A tryptophan on a strand is the landmark of this site: a broad, flat aromatic side chain in a neighbourhood otherwise rich in acidic residues. It belongs to a DUF2591 domain-containing protein from Ruminococcus, and the sequence used here may be one domain of the full protein.

Target sequence: MLDTIRKLIDDMSKEYGEDFIWWDSSAFGFSSESIARFVNELKIELGPDDPFAADEIIMAAKCDANDDVLFYSPKLSELRIYHLTWSHCREKEGFPTCVRFESAESAATYIKQNFEEDYL

The binder is a 68-residue minibinder, and the design that everything below builds on reads as follows.

Starting binder sequence: MKKQYRDVIERLKSKMSGEEVIEYLFLKVEFYRYLVEFVKGLSKRQRKKYRLRKRYYSMLLYYALQEQ

Predicted complex (target, then binder):
């Protein structure tokens, strides 16, 4: 799932060139410290009791255009785009908001459609 | 309006007044405009990122003004 979504994002980056807005976190310029900062921020905002934050979370990709980050949960076999608030604190119920995906293909379709509608 | 933009605006409105939301979004647009137009030494990726962020906050400002 993780390798598949990263490949699909990389393929879209090749297709759309420099106009594309998503970056595979394994491919370019993401230090381990930066990746940890995104993962830790999500865990803080969700709080310790949230099932998505309870186990390992992997940062898969980052949108440069906004505060959206694509995360993967190996335990849940689930991808989510979270809109981070950067409040550095546990958010109230309903935040950070997310879009959930049970497959790499559905996540890639969403990313492609959103990009074509808003950024082309 | 996409749910993503509505959710951001709704969160801001829970923290501040509608007028304060407009001022906040305007300042964000101006901040990223400044980075794009006046800061030297930006990499190609950094300049694109800030241009995209300016566009993002401009869209939020537009939608927030329509809801007043």
């Amino acid at each position: 799932m993780l390798d598949t979504i990263r490949k699909l994002i990389d393929d879209m980056s090749k297709e759309y060139g420099e106009d594309f807005i998503w970056w595979d976190s394994s491919a370019f310029g993401f230090s381990s410290e930066s990746i940890a900062r995104f993962v830790n921020e999500l865990k803080i905002e969700l709080g310790p009791d949230d099932p998505f934050a309870a186990d390992e979370i992997i940062m898969a990709a980052k949108c440069d255009a906004n505060d959206d980050v694509l995360f993967y949960s190996p335990k849940l076999s689930e991808l989510r785009i979270y809109h981070l608030t950067w409040s550095h604190c546990r958010e109230k119920e309903g935040f950070p908001t997310c879009v959930r995906f049970e497959s790499a293909e559905s996540a890639a379709t969403y990313i492609k459609q959103n990009f074509e509608e808003d950024y082309l | 309006m996409k749910k993503q933009y509505r959710d951001v605006i709704e969160r801001l409105k829970s923290k501040m007044s509608g007028e304060e939301v407009i001022e906040y979004l305007f300042l964000k647009v101006e901040f990223y405009r400044y980075l794009v137009e006046f800061v030297k030494g930006l990499s190609k990726r950094q300049r694109k990122k800030y241009r995209l962020r300016k566009r993002y906050y401009s869209m939020l400002l537009y939608y927030a003004l329509q809801e007043q």

Every structure and every result on this page comes from a prediction model; nothing here has been measured, so whether any of these designs binds is unknown.

The tryptophan is Trp23 of the target. Around it lie the target's loop residues Glu18, Asp19, Phe20 and Ile21, and then Asp64, Ala65 and Asn66. To one side are Thr85, Glu91, Phe95 and Thr97; to the other is a helical patch with Asn114, Glu117, Asp118 and Tyr119. In the starting model the binder covers this surface with a loop at its N-terminus, helix 1 and helix 3. Lys2 of the loop pairs with Glu117 and Asp118, Arg11 of helix 1 with Glu91, and Lys44 and Arg45 of helix 3 with Glu18 and Asp64. Each step below is compared with the best design so far, which at first is this starting design.

Step 1 is Arg55→Gln, on the binder's helix 3. It performs level with the best design so far in silico, and the starting design stays in place. Arg55 hydrogen-bonds to the backbone of the target's Asp118 and rests against Tyr119; Gln55 makes no lasting contact with the target. Binder Tyr57 picks up a hydrogen bond to Asp67, while Lys2 loses its bond to Asn114. The likely reading is that the contacts of Arg55 add little here.

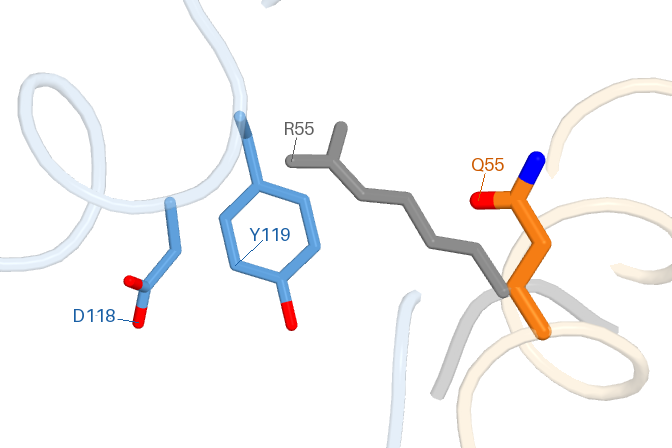
Arg55→Gln beside the target's Asp118 and Tyr119, with the old side chain in gray, the new one in orange and the target's residues in blue. Throughout, dashed lines are the polar contacts of just the one model drawn; the description keeps to bonds found in a majority of the models.

Step 2 combines Lys44→Asn + Lys49→Pro + Leu52→Gln + Arg55→Phe, all on helix 3. The combination underperforms by a wide margin in silico and is dropped. Before the change, Lys44 pairs with Glu18, Lys49 lies against Asp64, Leu52 fills in against Ile21, Ala65 and Tyr119, and Arg55 reaches Asp118 and Tyr119. Afterwards the model cannot place the binder with confidence, so there are no new contacts to read. Proline inside a helix is a plausible culprit, since it tends to disrupt helices, but the four substitutions cannot be separated.

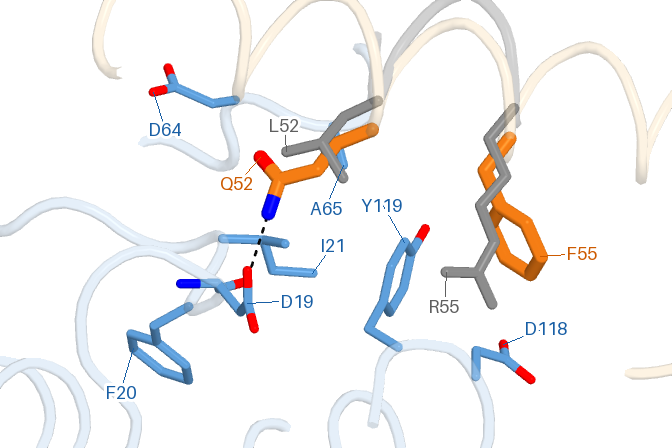
Leu52→Gln and Arg55→Phe, drawn with target residues including Ile21, Ala65, Asp118 and Tyr119.

Step 3 is Lys2→Asn, in the N-terminal loop. Alone, it underperforms in silico, and the starting design is kept. Lys2 hydrogen-bonds to the target's Asn114 and forms salt bridges with Glu117 and Asp118. With Asn2 the model no longer settles on a reliable placement. Asparagine is polar but uncharged, so the loss probably reflects the missing positive charge opposite two acids.

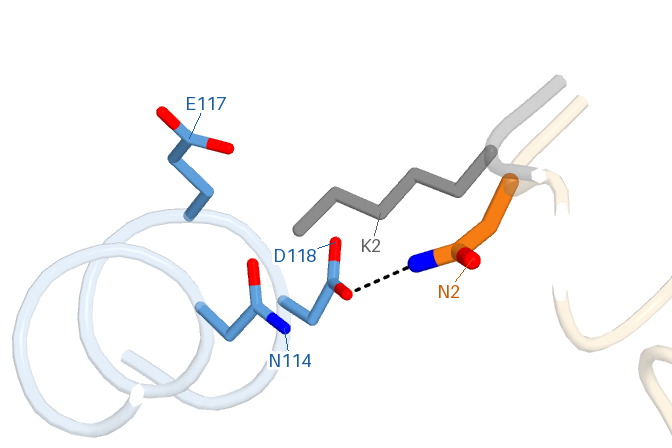
Lys2→Asn near the target's Asn114, Glu117 and Asp118.

Step 4 is Arg45→Phe, on helix 3 over the tryptophan. Its predicted result is on a par with the best design so far, so nothing is carried forward. Arg45 lies against Trp23 and forms a salt bridge with Asp64; Phe45 keeps the first contact and gives up the second. Elsewhere, binder Gln4 trades a hydrogen bond to Asp68 for one to Asn114, Tyr5 settles against Asp118 and Met59 against Tyr119. Aromatic contact with Trp23 may make up for the lost charge pair.

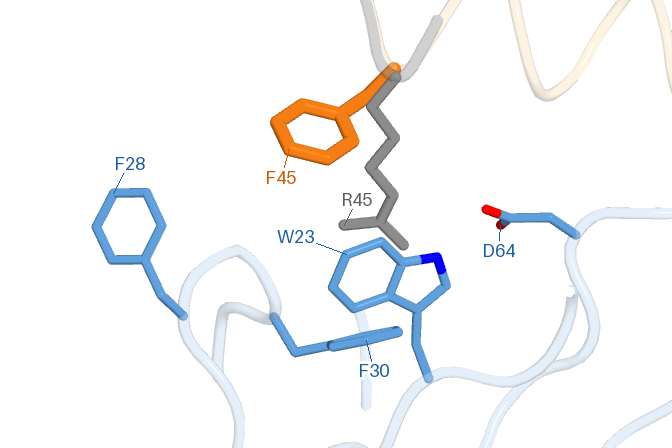
Arg45→Phe at the target's Trp23 and Asp64, with Phe28 and Phe30 also drawn.

Step 5 is Arg11→Tyr, on helix 1. This single substitution outperforms the best design so far by a wide margin in silico, and it becomes the new best. Arg11 sits against Thr85 and Phe95 and pairs with Glu91. Tyr11 keeps both neighbours, also packs against Glu91 and hydrogen-bonds to it. A side chain that is both aromatic and able to hydrogen-bond seems well suited to a spot holding a phenylalanine and an acid. Nearby, Gln4 now bonds to Asn114 rather than Asp68, and Tyr5 gains contact with Asp118.

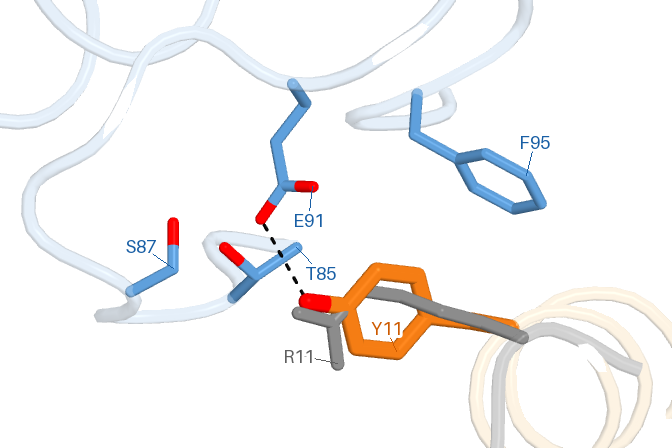
Arg11→Tyr among the target's Thr85, Ser87, Glu91 and Phe95.

Step 6 applies Tyr11→Arg + Arg45→Lys + Leu52→Ala + Arg53→Tyr to that design. It falls far behind in silico, and the Tyr11 design remains the best. The first substitution undoes step 5, removing the aromatic ring beside Phe95. The other three alter helix 3, where Arg45 meets Trp23 and Asp64, Leu52 meets Ile21 and Ala65, and Arg53 contacts Ala65, Asn66 and Asp67. No dependable pose results, and the reversal at position 11 may be part of the reason, though the step does not isolate it.

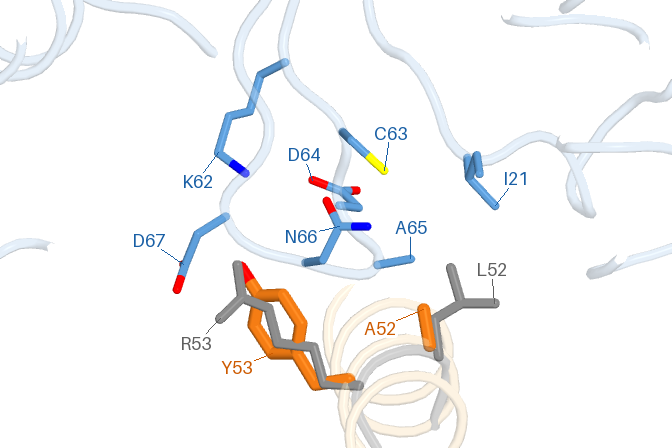
Arg53→Tyr and Leu52→Ala laid onto the earlier design's pose, with target residues including Ile21, Asp64, Ala65 and Asp67.

Step 7 is Arg53→Gln alone, on helix 3. In silico it neither gains nor loses ground, and Arg53 stays. The arginine has many partners: the backbones of Asp64 and Asn66, the side chains of Ala65 and Asn66, and a salt bridge with Asp67. Gln53 retains only the packing against Ala65. Arg53 also sits near the target's Lys62, a like charge, so removing it may bring some relief that offsets the lost contacts.

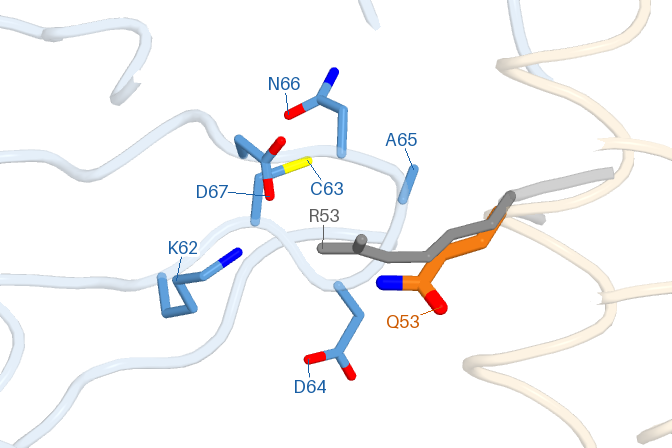
Arg53→Gln near the target's Lys62, Asp64, Ala65, Asn66 and Asp67.

Step 8 joins Tyr11→Lys + Lys48→Val + Arg55→Tyr + Tyr57→Lys. It underperforms heavily in silico and is not kept. Tyr11 gives up its ring beside Phe95, and Lys48 its hydrogen bonds to the backbones of Glu18 and Phe20. Arg55 leaves Asp118 and Tyr119, and Tyr57 had only a slight touch on Asp67. The model offers no trustworthy arrangement to inspect. Lysine is not aromatic, which may hurt at position 11, but the blame cannot be assigned.

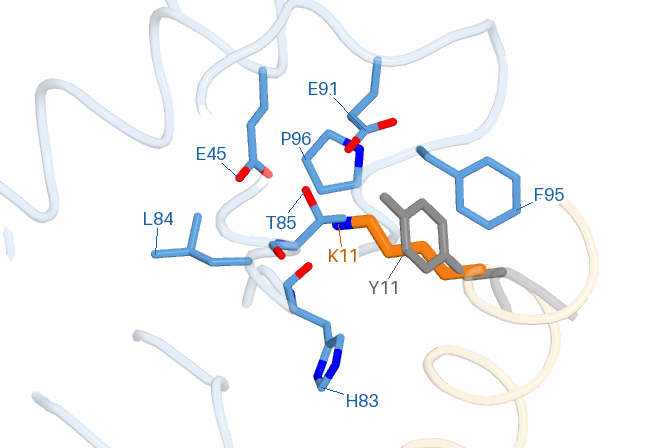
Tyr11→Lys laid onto the earlier design's pose, with target residues including Thr85, Glu91 and Phe95.

Step 9 is Lys2→Ser + Val8→Ile + Arg45→Tyr + Arg53→Lys. It too lands far below the best design so far in silico, which stands unchanged. Here the pose is readable. Tyr45 still covers Trp23 and hydrogen-bonds to Asp64, and Lys53 keeps its salt bridge with Asp67. On the other side, Ser2 merely grazes Asp118, Ile8 loses His83, and Tyr5 lets go of Asp118. The clearest loss is the charge pairing of Lys2 with Glu117 and Asp118, a likely contributor among four changes.

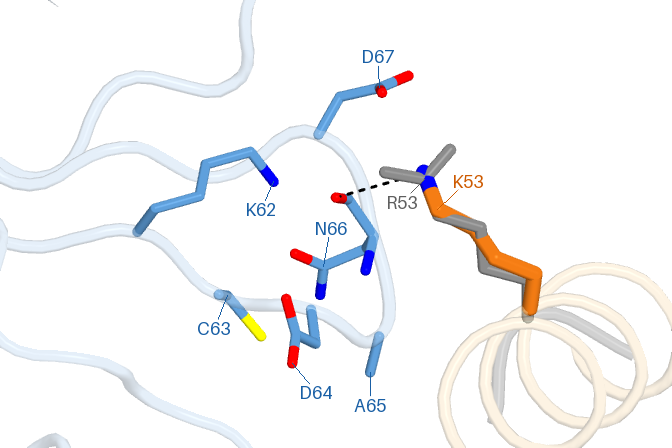
Arg53→Lys near the target's Lys62, Asp64, Ala65, Asn66 and Asp67.

Step 10 brings together Tyr11→Ser + Lys48→Tyr + Lys49→Asn + Met59→Asn. The set underperforms by a large margin in silico, and the best design so far is retained. Serine can hydrogen-bond but has no ring to set against Phe95. Lys48 loses its place at Glu18, Asp19 and Phe20, while Lys49 and Met59 had only light contact with Asp64 and Tyr119. With no confident placement, the contributions stay tangled; the missing ring at position 11 is one plausible factor.

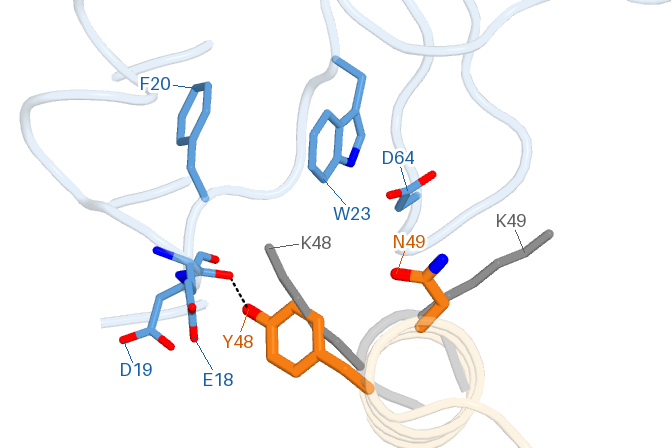
Lys48→Tyr and Lys49→Asn near the target's Glu18, Asp19, Phe20, Trp23 and Asp64.

Step 11 is Lys3→Phe + Tyr5→Met + Arg45→Ser + Arg53→Tyr. In silico it underperforms badly and goes no further. Met5 loses Tyr5's hydrogen bond and packing at Asp118, and Ser45 has no steady hold on Trp23 or Asp64. Phe3 barely reaches Val99 and Tyr110. Tyr53, by contrast, still packs on Asp64, Ala65 and Asn66 and hydrogen-bonds to Asp67. Lys2 also keeps less of its patch, losing Asn114 and Glu117. Small Ser45 probably cannot cover Trp23, though other losses accompany it.

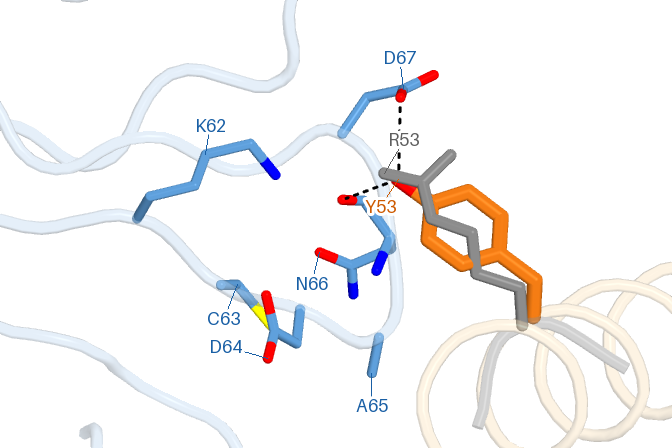
Arg53→Tyr near the target's Lys62, Asp64, Ala65, Asn66 and Asp67.

Step 12 is Lys48→His by itself, on helix 3. Its in silico standing matches that of the best design so far, and Lys48 is kept for now. Lysine hydrogen-bonds to the backbones of Glu18 and Phe20 and packs on Glu18 and Asp19; His48 holds only the bond to the backbone of Glu18. Lys2 and Tyr5 also lose some packing, on Glu117 and Asp118. The contacts look thinner, and they do not explain why the result holds steady.

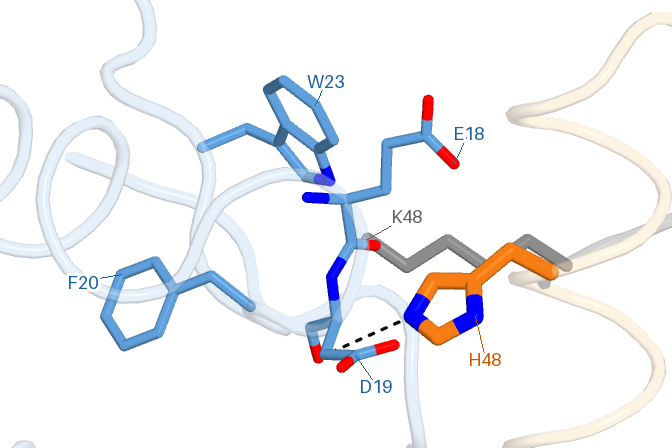
Lys48→His near the target's Glu18, Asp19, Phe20 and Trp23.

Step 13 is Leu52→Ala alone, in the middle of helix 3. It outperforms the best design so far in silico and replaces it. Leu52 packs on Ile21 and Ala65; Ala52 touches only Ala65. Met59 gains packing on Asp118, while Lys2 and Arg53 each lose a packing contact. The contact list does not account for the gain. A smaller side chain may simply fit better here.

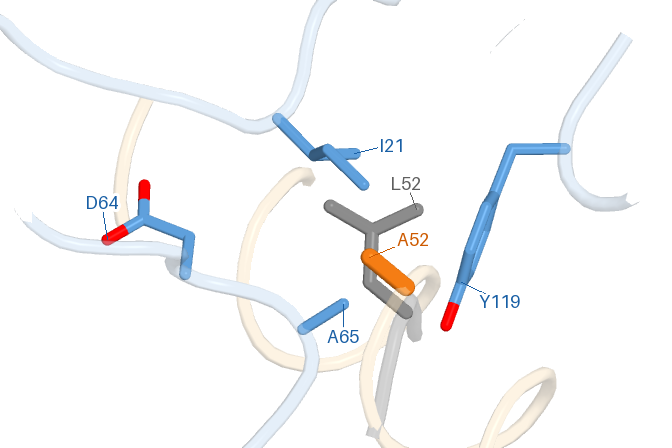
Leu52→Ala near the target's Ile21, Asp64, Ala65 and Tyr119.

Step 14 starts from the Ala52 design with Lys15→Ala + Lys44→Leu + Ala52→Arg + Tyr57→Ala. It underperforms in silico, so Ala52 stays. Arg52 looks busy: it packs on Ile21 and Ala65, pairs with Asp64 and hydrogen-bonds to the backbone of Glu18. Meanwhile Leu44 gives up the salt bridge with Glu18, and positions 15 and 57 change from slight contacts to little or nothing. Replacing a charged lysine with leucine beside an acid may cost something, but bulk at position 52 could matter as well.

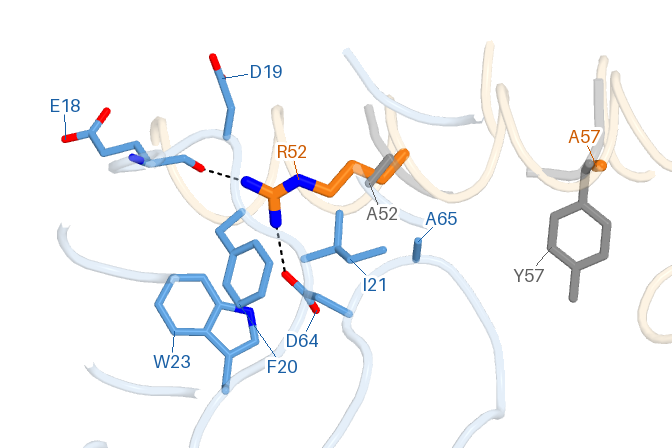
Ala52→Arg and Tyr57→Ala, with target residues including Glu18, Ile21, Asp64 and Ala65.

Step 15 is Asp7→Arg + Glu10→Asp + Tyr11→Phe + Tyr56→Lys. It drops far below the best design so far in silico and is set aside. Asp7 packs on Thr97, Glu10 is only just in reach of Phe95, and Tyr56 packs on Ala65 and Asn66. Phe11 keeps the ring but lacks the hydroxyl, so it cannot repeat the side-chain hydrogen bond to Glu91. That may matter, yet the pose is unreliable and three other substitutions share the result.

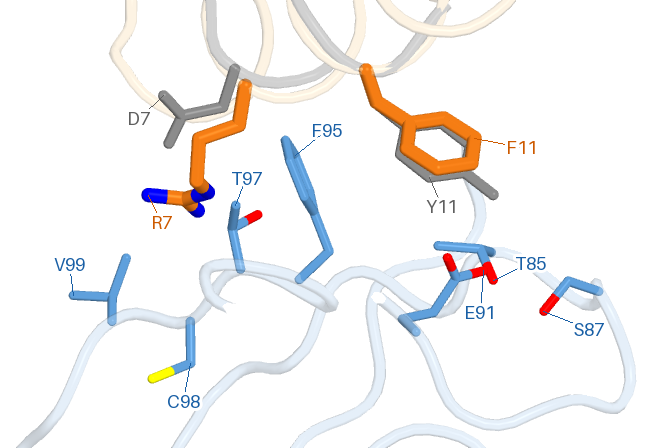
Tyr11→Phe and Asp7→Arg laid onto the earlier design's pose, with target residues including Thr85, Glu91, Phe95 and Thr97.

Step 16 is Asp7→Met + Val8→Gln + Lys48→His + Lys49→Met. Together they outperform the best design so far in silico, and all four are carried forward. Met7 reaches Phe95 as well as Thr97, a reasonable match of apolar side chains. Gln8 only brushes His83, where Val8 had packed. His48 hydrogen-bonds to the backbones of Glu18, Asp19 and Phe20, and Met49 stays against Asp64. Tyr56 adds a hydrogen bond to His83 and packing on Tyr119. The gain belongs to the group, not to any one member.

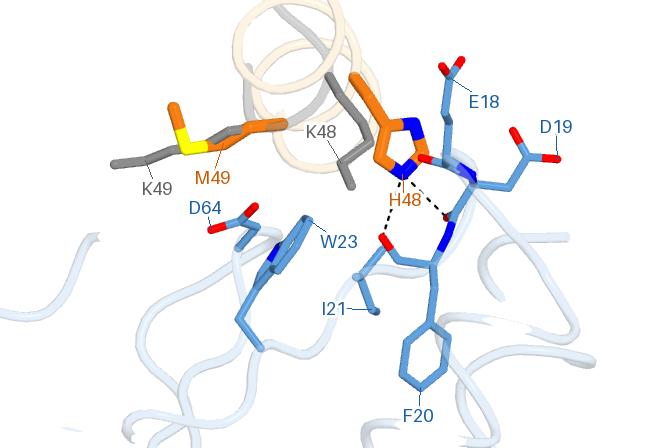
Lys48→His and Lys49→Met, with target residues including Glu18, Asp19, Phe20 and Asp64.

Step 17 tries Arg53→Gln again, now in this newer design. The in silico result is once more about even, and Arg53 remains. Both side chains hydrogen-bond to the backbone of Asp64 and pack on Ala65, so the similar outcome fits the contacts. Lys44 also gains packing on Glu18.

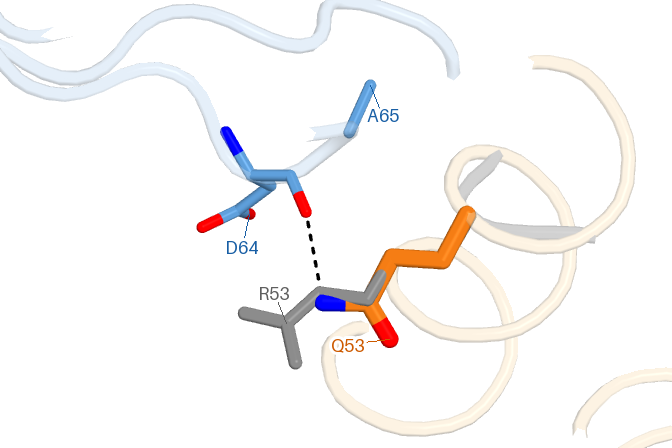
Arg53→Gln near the target's Asp64 and Ala65.

The overall best is therefore the design from step 16, which outperforms the starting design by a wide margin in silico. It carries Asp7→Met, Val8→Gln, Arg11→Tyr, Lys48→His, Lys49→Met and Leu52→Ala.

Final binder sequence: MKKQYRMQIEYLKSKMSGEEVIEYLFLKVEFYRYLVEFVKGLSKRQRHMYRARKRYYSMLLYYALQEQ

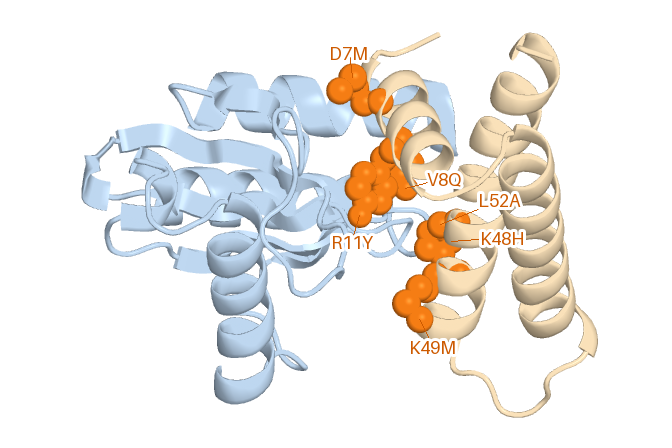
The whole final complex, with the target in pale blue, the binder in pale orange and the side chains that differ from the start as orange spheres.

What the predictions favor for this target is a binder that answers its acids with positive charge and its aromatic residues with well-placed packing. Position 11 carries the clearest lesson: tyrosine beside Phe95 and Glu91 is strongly preferred to arginine. Lysine, serine and phenylalanine there appear only in combinations that fail, which agrees with a need for both ring and hydroxyl but does not prove it. Position 2 wants lysine facing Glu117 and Asp118; asparagine alone does worse, and serine features in a losing set. Position 52 favors small alanine over leucine, while glutamine and arginine occur only in losing combinations.

Other positions are more forgiving. Over Trp23, position 45 accepts arginine or phenylalanine, and serine is a doubtful choice. Position 53 takes glutamine as readily as arginine, and position 55 tolerated glutamine in the starting design. At position 48 histidine is level with lysine on its own and belongs to the winning group, as do apolar Met7 and Met49, whose separate value is untested. Lys44, opposite Glu18, seems worth keeping, though it was never changed alone. The things to avoid are losing the charge at position 2, giving up Tyr11, and placing proline within helix 3, the last a caution from general chemistry and one mixed step. A longer list of contacts is not a reliable guide either: Ala52 does better with fewer of its own, and Gln53 holds level after losing several.